# Editing a minibinder against a DUF3990 protein

The target is a DUF3990 domain-containing protein from unclassified Massilimicrobiota: MGRNIVYYGYHGTSLEKAQDILRSKRFIESENDGTVFQCLKTRAKHYHWLGRGVYFWDNDIEIARYWGKKRYKKRKFSVLGVPIECDKDRVLDLRQNLKRKSMEDLINLMIIPYLDFDFNEYSTNEKNTFIGYVCDVLCERNMYDVCYNDFEIDSNQDLLYTKVTPQICVKNKNVIKYDELELVD

The starting design is a 64-residue minibinder with three helices: RRFTISEKLEELIELFASFLRYWRRNDGDGDAEDRKRAYREFLRRAREAARPFPDEIRELFRRE

Predicted starting complex, target first:
Amino acid sequence: MGRNIVYYGYHGTSLEKAQDILRSKRFIESENDGTVFQCLKTRAKHYHWLGRGVYFWDNDIEIARYWGKKRYKKRKFSVLGVPIECDKDRVLDLRQNLKRKSMEDLINLMIIPYLDFDFNEYSTNEKNTFIGYVCDVLCERNMYDVCYNDFEIDSNQDLLYTKVTPQICVKNKNVIKYDELELVD
Amino acid sequence: RRFTISEKLEELIELFASFLRYWRRNDGDGDAEDRKRAYREFLRRAREAARPFPDEIRELFRRE
């Protein structure tokens, strides 16, 4: 069990918030807008797709720059970079085939009570909302420090850069190597 | 006593958590057939736990 894995995470935010994080050595967790069911009932409420935690892009600063440029003008947007060192056994890596398939099977079973008799329609957001809920429940049981998934992006959106977005959600902030935190944009 | 959708979802997630703990203990070893068997058992138990009653499903999706 002594094997560690290291990710290099990019975190995009405003310049002011980046400076606060650099000074305080503390990230603010992304919070869900409500319970999983509240977030499924309305588009005005969002459940994060890996649940509560600190979100990073895995080792691809260009993805962080792309989304930062789209959300903020480049001059006001900043990207922080930091190593995330965690025990391999405490990473829920949904890119692994059997874990991905078992999560998908679980989500399909969880969706049944939510569906009307027209079972042919659920969205990518609804599926990912349930993934986020499962991640939060598992982490409440202290099973994982980090959740990792490649999320599919609808090609009909204006996202021509990448089909898949590799996201890391840190549940246990102790795995963030703050001594190596840097402002990279 | 009526059971809530939250209790059903947590039961399903607990079955999944048990499978994940088994997977973690045996990862990297040559027990591929045992992992497949554990996965099939997880699915079998999850399907049994997930059987909805139609009235409960309709009640959950009724608009307020």
């Amino acid at each position: 069990m002594g094997r560690n894995i290291v990710y290099y995470g990019y975190h995009g935010t405003s310049l002011e918030k980046a400076q606060d994080i650099l000074r305080s050595k503390r990230f603010i967790e992304s919070e869900n807008d409500g319970t999983v069911f509240q977030c499924l009932k309305t588009r005005a409420k969002h459940y994060h797709w890996l649940g509560r935690g600190v979100y990073f892009w895995d080792n691809d600063i260009e993805i962080a720059r792309y989304w930062g440029k789209k959300r903020y003008k480049k001059r006001k947007f900043s990207v922080l970079g930091v190593p995330i060192e965690c025990d391999k056994d405490r990473v829920l890596d949904l890119r692994q085939n059997l874990k991905r398939k078992s999560m998908e099977d679980l989500i399909n079973l969880m969706i049944i009570p939510y569906l009307d008799f027209d079972f042919n329609e659920y969205s990518t957001n609804e599926k990912n909302t349930f993934i986020g809920y499962v991640c939060d429940v598992l982490c409440e049981r202290n099973m994982y420090d980090v959740c990792y998934n490649d999320f599919e992006i609808d090609s009909n959106q204006d996202l021509l850069y990448t089909k898949v977005t590799p996201q890391i959600c840190v549940k246990n902030k102790n795995v963030i190597k703050y001594d190596e935190l840097e402002l990279v944009d | 006593r009526r059971f809530t959708i939250s209790e059903k979802l947590e039961e399903l997630i607990e079955l999944f958590a048990s499978f994940l703990r088994y997977w973690r203990r045996n990862d990297g070893d040559g027990d591929a057939e045992d992992r497949k068997r554990a996965y099939r058992e997880f699915l079998r138990r999850a399907r049994e736990a997930a059987r909805p009653f139609p009235d409960e499903i309709r009640e959950l999706f009724r608009r307020e």

The site is mostly helical. The target offers a hydrophobic surface that includes Phe37, Leu106, Met110, Tyr133, Val134 and Leu138, with polar groups such as Ser102, Asp105 and Arg141 alongside. The binder's first helix makes most of the contacts, while its second lies against target Leu98, Ser102, Asp105 and Leu109. All structures and binding effects here are computed, not measured.

## Trial 1: A17I and A50I

With A17I and A50I, predicted binding deteriorates versus the running best, here the starting design. Binder Ala17 rests against target Met143, and binder Ala50 grazes target Leu109. The variant cannot be placed reliably on the target. A bulkier side chain may crowd either spot, but the pair does not reveal which. Both edits are dropped.

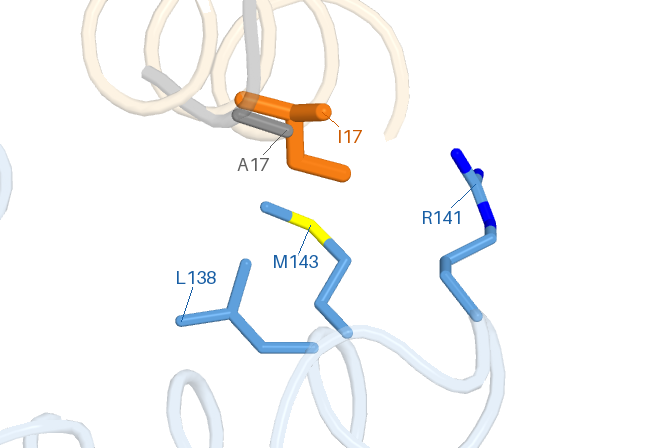
A17I beside target Leu138, Arg141 and Met143, with the old side chain gray, the new one orange and target residues blue. The close-ups each come from a single predicted structure, whose polar contacts are dashed; only those that persist from model to model count as bonds in the text.

## Trial 2: Y39G and A50E

For Y39G with A50E, the predicted change in binding is a large decrease. Binder Tyr39, in the second helix, contacts target Leu98 and Ser102 and hydrogen-bonds to Asp105. Glycine has neither ring nor hydroxyl, while Glu50 would bring a charge near target Leu109. Either could explain why no dependable complex emerges. Neither is kept.

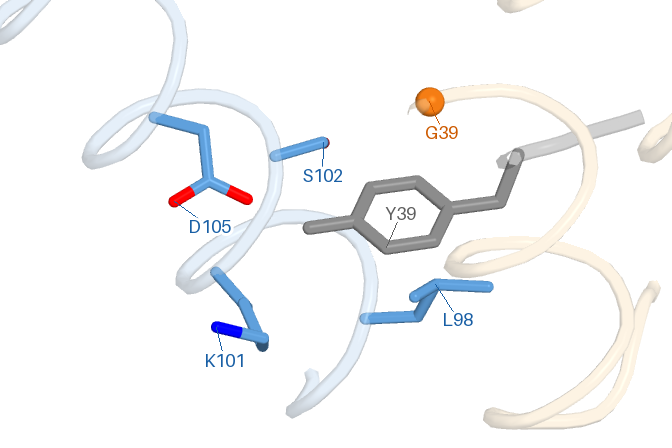
Y39G, overlaid on the earlier design's pose, with target Leu98, Lys101, Ser102 and Asp105.

## Trial 3: R58K

Per the model, R58K probably leaves recognition of the target intact. Arg58, in the binder's third helix, has no consistent partner, whereas lysine reaches target Phe117. Binder Phe53 also gains target Pro113, but binder Leu12 and Phe61 lose target Met110 and Leu115, respectively. The gains and losses seem to cancel, and Arg58 stays.

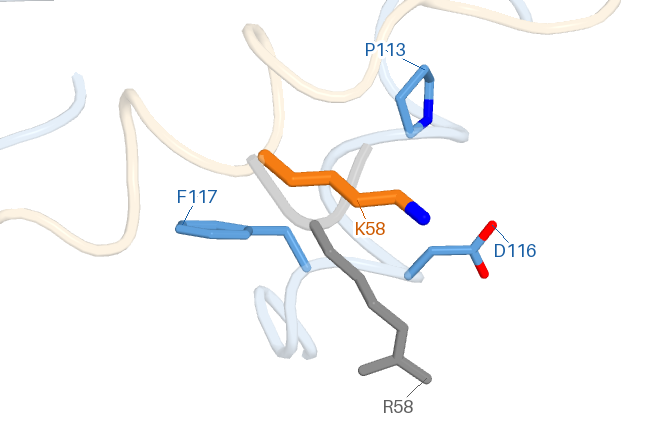
R58K with target Pro113, Asp116 and Phe117.

## Trial 4: R24Q and D27S

With R24Q and D27S, predicted binding improves over the running best. Binder Gln24, late in the first helix, preserves arginine's hydrogen bond to the backbone of target Asp89. Binder loop position 27 has no lasting target contact as aspartate or serine. The contacts do not explain the gain, and both edits are carried forward.

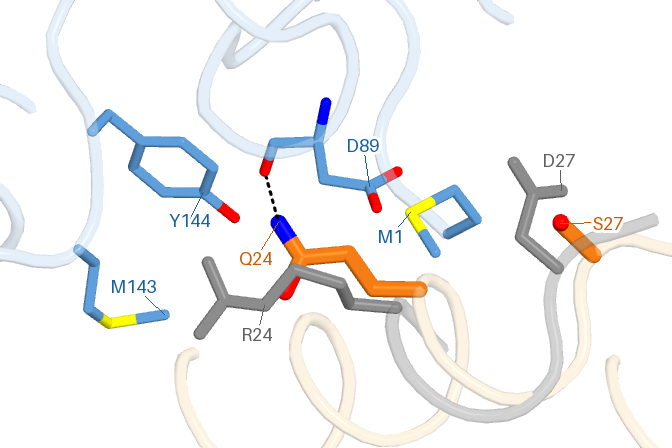
R24Q and D27S with target Met1, Asp89, Met143 and Tyr144.

## Trial 5: L20V and Q24E

L20V with Q24E brings a large decrease in computed binding. In the running best, binder Leu20 nestles among target Leu92, Lys99, Leu138 and Tyr144, and binder Gln24 bonds to the target's Asp89 backbone. The variant's placement is uncertain. Valine may be too short for that pocket, or glutamate may be repelled by Asp89. The pair is discarded.

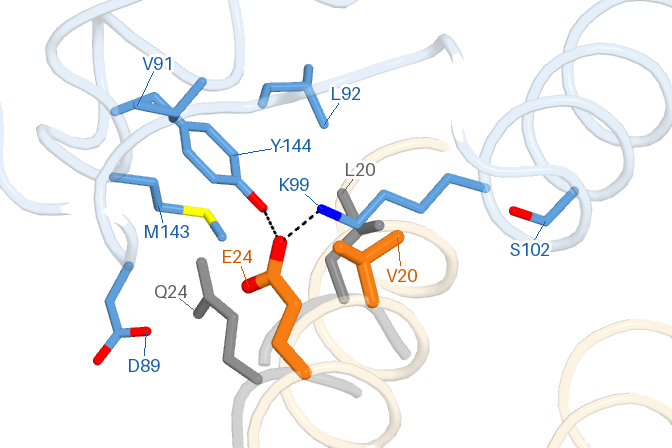
L20V and Q24E amid target residues including Asp89, Leu92, Lys99 and Tyr144.

## Trial 6: Y39P and R47K

According to the model, Y39P with R47K probably impairs recognition severely. Binder Tyr39 now touches target Leu98, Lys101 and Ser102 and bonds to Asp105, while binder Arg47 leans on target Leu109. Proline removes the ring and tends to disrupt helices, making it the likelier culprit, though no trustworthy structure separates the two edits. Neither is retained.

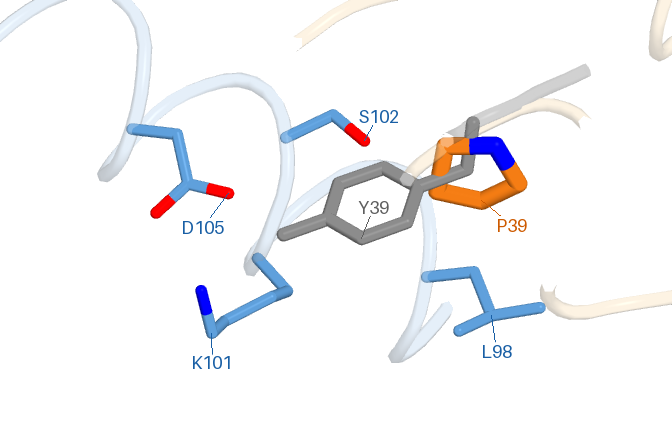
Y39P with target Leu98, Lys101, Ser102 and Asp105.

## Trial 7: L20F and Y39E

With L20F and Y39E, predicted binding deteriorates sharply versus the running best. No clear binding mode emerges. Phenylalanine may overfill the space that binder Leu20 occupies by target Leu138 and Tyr144. Glutamate would put a negative charge near target Asp105, where binder Tyr39 supplies a hydrogen bond. Both edits are dropped.

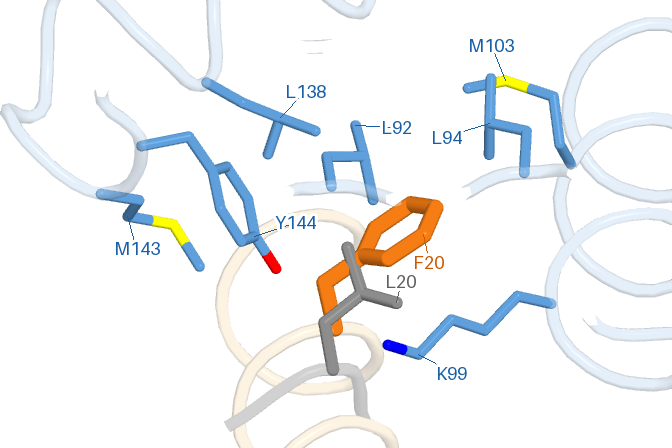
L20F, overlaid on the earlier design's pose, with target residues including Leu92, Lys99, Leu138 and Tyr144.

## Trial 8: A17K and L43I

For A17K with L43I, the modelled change in binding is a large decrease. Binder Ala17 meets target Met143, and binder Leu43 lies against target Asp105; their replacements cannot be located with confidence. Lysine may sit poorly beside a methionine, and isoleucine's branch near the backbone may disturb the second helix. The running best is unchanged.

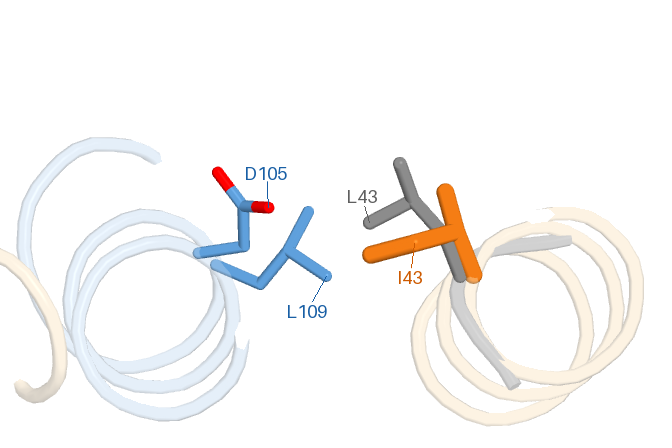
L43I, overlaid on the earlier design's pose, with target Asp105 and Leu109.

## Trial 9: F16Y

Per the model, F16Y probably enhances recognition of the target. The ring, midway along the binder's first helix, keeps its contacts with target Ser102, Met103, Leu106, Val134 and Leu138. Its new hydroxyl hydrogen-bonds to Ser102 and the backbone of target Lys99 and Met103, suggesting a hydrophobic pocket with a polar edge that tyrosine can satisfy.

Elsewhere, binder Phe42 gains target Leu106, while binder Phe19, Trp23 and Tyr39 give up some packing. F16Y joins the running best.

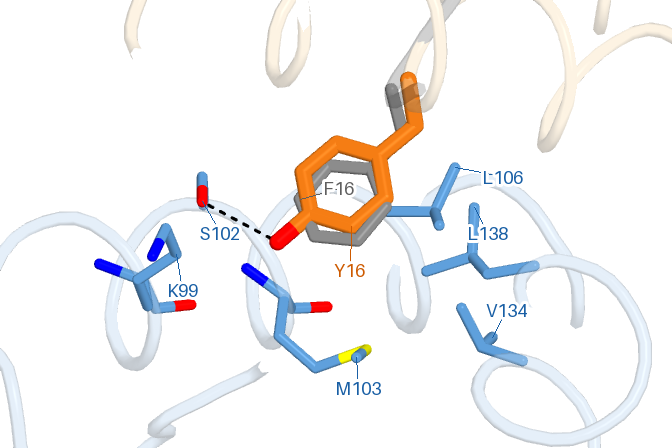
F16Y with target Lys99, Ser102, Met103, Leu106, Val134 and Leu138.

## Trial 10: D31T

With D31T, predicted binding holds steady versus the running best. Position 31 lies in a binder loop, and neither aspartate nor threonine engages the target consistently, which probably explains why losing the charge matters little. Asp31 stays.

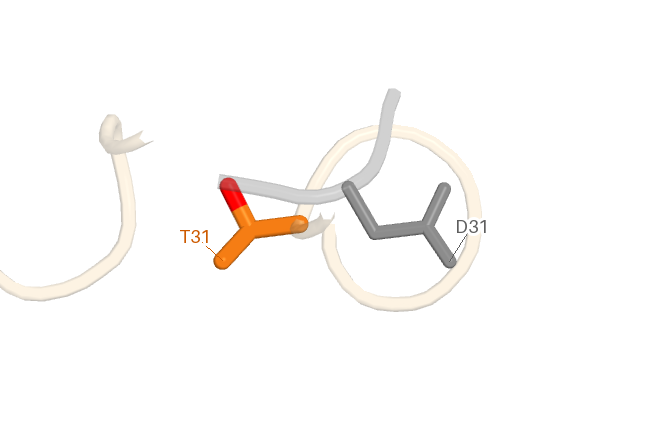
D31T, with no target residue near enough to be drawn.

## Trial 11: S6R and E10L

S6R with E10L gives an increase in predicted binding. Early in the first helix, binder Ser6 only brushes target Tyr133, whereas Arg6 lies against target Phe37. Binder Glu10 touches target Val137 and forms a salt bridge with Arg141, but also sits near the like charge of target Glu140. Leu10 keeps the Val137 contact without either charge interaction, and binder Ala50 settles onto target Leu109.

Added packing or relief of repulsion could outweigh the lost bridge, though neither edit can be credited alone. Both are carried forward.

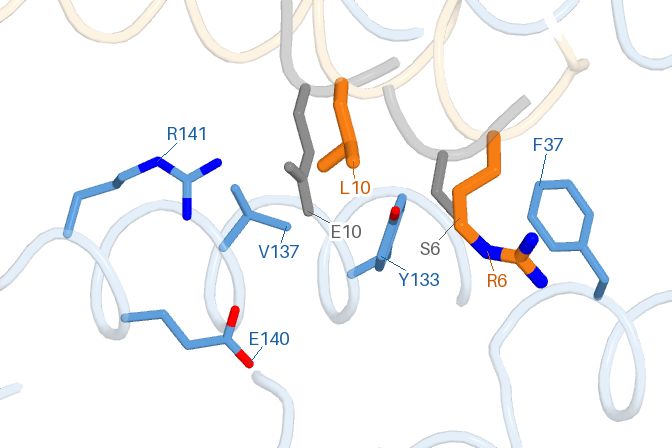
S6R and E10L with target Phe37, Tyr133, Val137, Glu140 and Arg141.

## Trial 12: L9I

The model suggests that L9I probably preserves recognition. Either side chain at binder position 9 contacts target Phe37, Met110 and Tyr133, so this patch appears to accept both hydrophobic shapes. Binder Tyr39 picks up target Leu98 as binder Ile13 loses target Leu138. Leu9 remains.

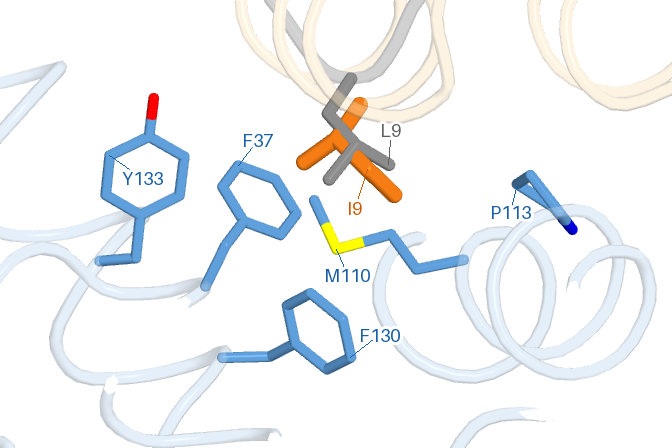
L9I with target Phe37, Met110, Pro113, Phe130 and Tyr133.

## Trial 13: I5K and L12A

With I5K and L12A, computed binding deteriorates greatly versus the running best. Binder Ile5 sits against target Phe37 and Phe117, but Lys5 merely skims target Tyr114 and Asp116. Binder Ala12 still reaches target Met110, as leucine does.

The binder shifts: its Ile13 loses target Met110, its Arg58 loses a salt bridge to target Asp116, and its Phe61 leaves target Phe117, although its Tyr16 picks up a bond to the target's Lys99 backbone. Removing hydrophobic bulk plausibly loosens this end of the interface. Neither edit is kept.

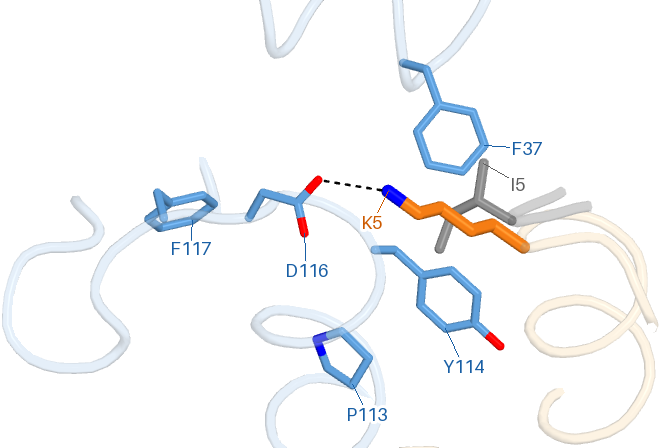
I5K with target Phe37, Pro113, Tyr114, Asp116 and Phe117.

## Trial 14: F42H

For F42H, the predicted change in binding is a large decrease. Binder Phe42 presses against target Leu106, while the smaller, more polar histidine finds no stable partner. Binder Arg47 and Ala50 also lose target Leu109, and binder Phe61 loses target Phe117. These wider losses suggest that Phe42 helps seat the second helix, and it stays.

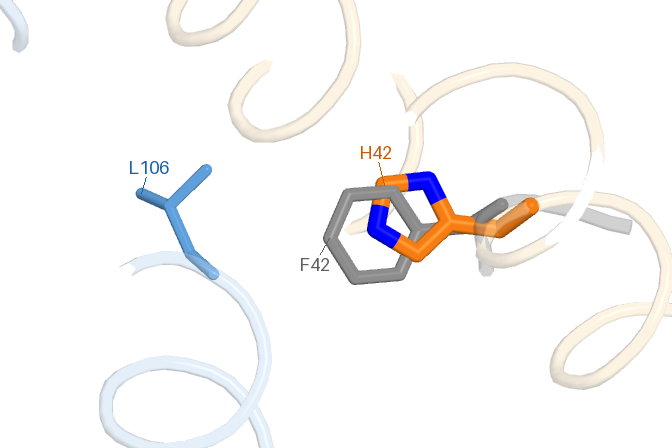
F42H with target Leu106.

## Trial 15: A17I

Per the model, A17I alone probably leaves recognition intact. Isoleucine extends alanine's contact with target Met143 to Leu138 and Arg141. Binder Leu20 gains Leu138 as binder Ile13 loses it, and binder Gln24 gives up its bond to target Asp89. This tolerance points toward A50I as the trouble in trial 1, although the surrounding design has since changed. The edit is not adopted.

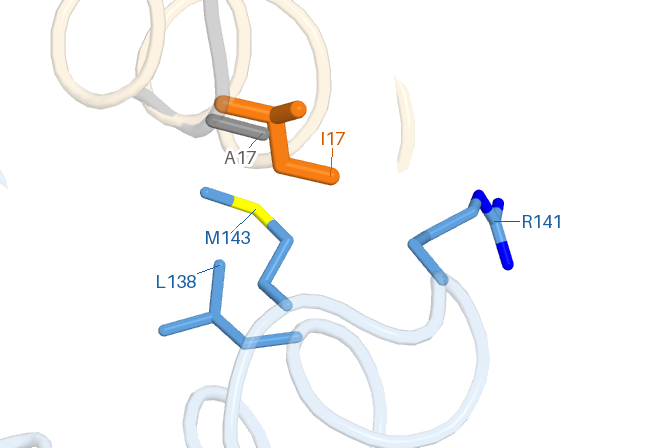
A17I with target Leu138, Arg141 and Met143.

## Trial 16: F61M

With F61M, modelled binding holds steady versus the running best. Binder Phe61, in the third helix, touches target Phe117, while methionine makes no persistent contact. That interaction therefore seems dispensable, but with nothing gained, Phe61 remains.

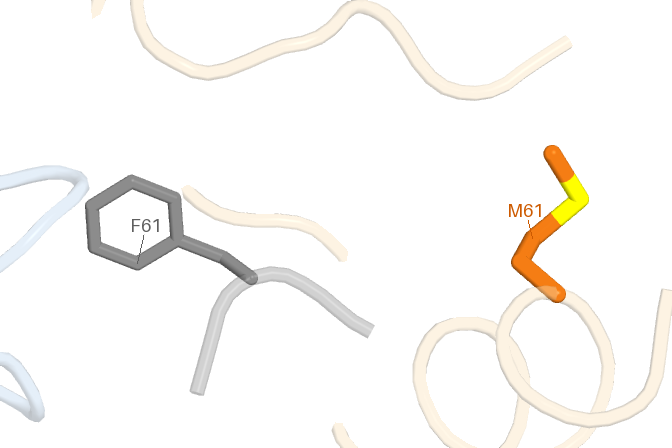
F61M, with the old binder overlaid on the new pose and no target residue near enough to be drawn.

## What this target wants from a binder

The overall best carries S6R, E10L, F16Y, R24Q and D27S, and is predicted to bind far better than the start: RRFTIREKLLELIELYASFLRYWQRNSGDGDAEDRKRAYREFLRRAREAARPFPDEIRELFRRE

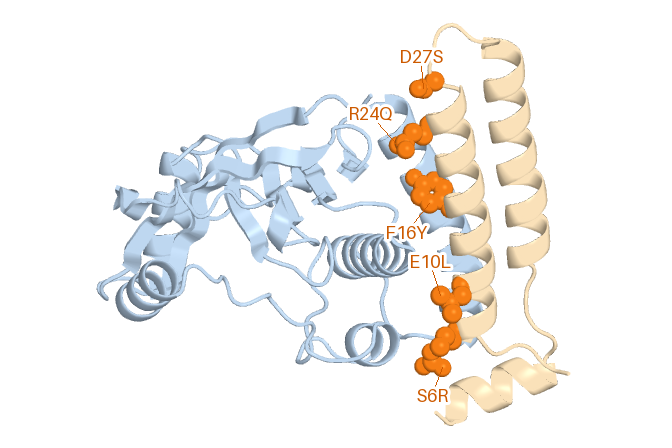
The whole final complex, with the target pale blue, the binder pale orange and side chains that differ from the start as orange spheres.

The predictions favor a long hydrophobic face on the binder's first helix. Its Ile5, Leu9, Leu12 and Ile13 cover the target around Phe37, Met110 and Tyr133, and its Leu20 meets target Lys99 and Tyr144. Between them, tyrosine is preferred to phenylalanine at position 16, apparently because it adds hydrogen bonds to target Ser102 and the Met103 backbone. Binder Arg6 with Leu10, and Gln24 with Ser27, are favored as pairs, while binder Glu14 keeps a salt bridge to target Arg141.

On the second helix, the predictions favor a nonpolar ring at position 42, against target Leu106. Binder Tyr39, bonded to target Asp105, also looks worth keeping, although every replacement comes with another edit.

The tested swaps L9I, A17I, D31T, R58K and F61M each make little predicted difference. The clearest edit to avoid is F42H. Paired edits also argue, less directly, against adding charge at binder positions 5 and 17, placing glutamate at 24, shrinking Leu12, resizing Leu20, reshaping Leu43 or enlarging Ala50.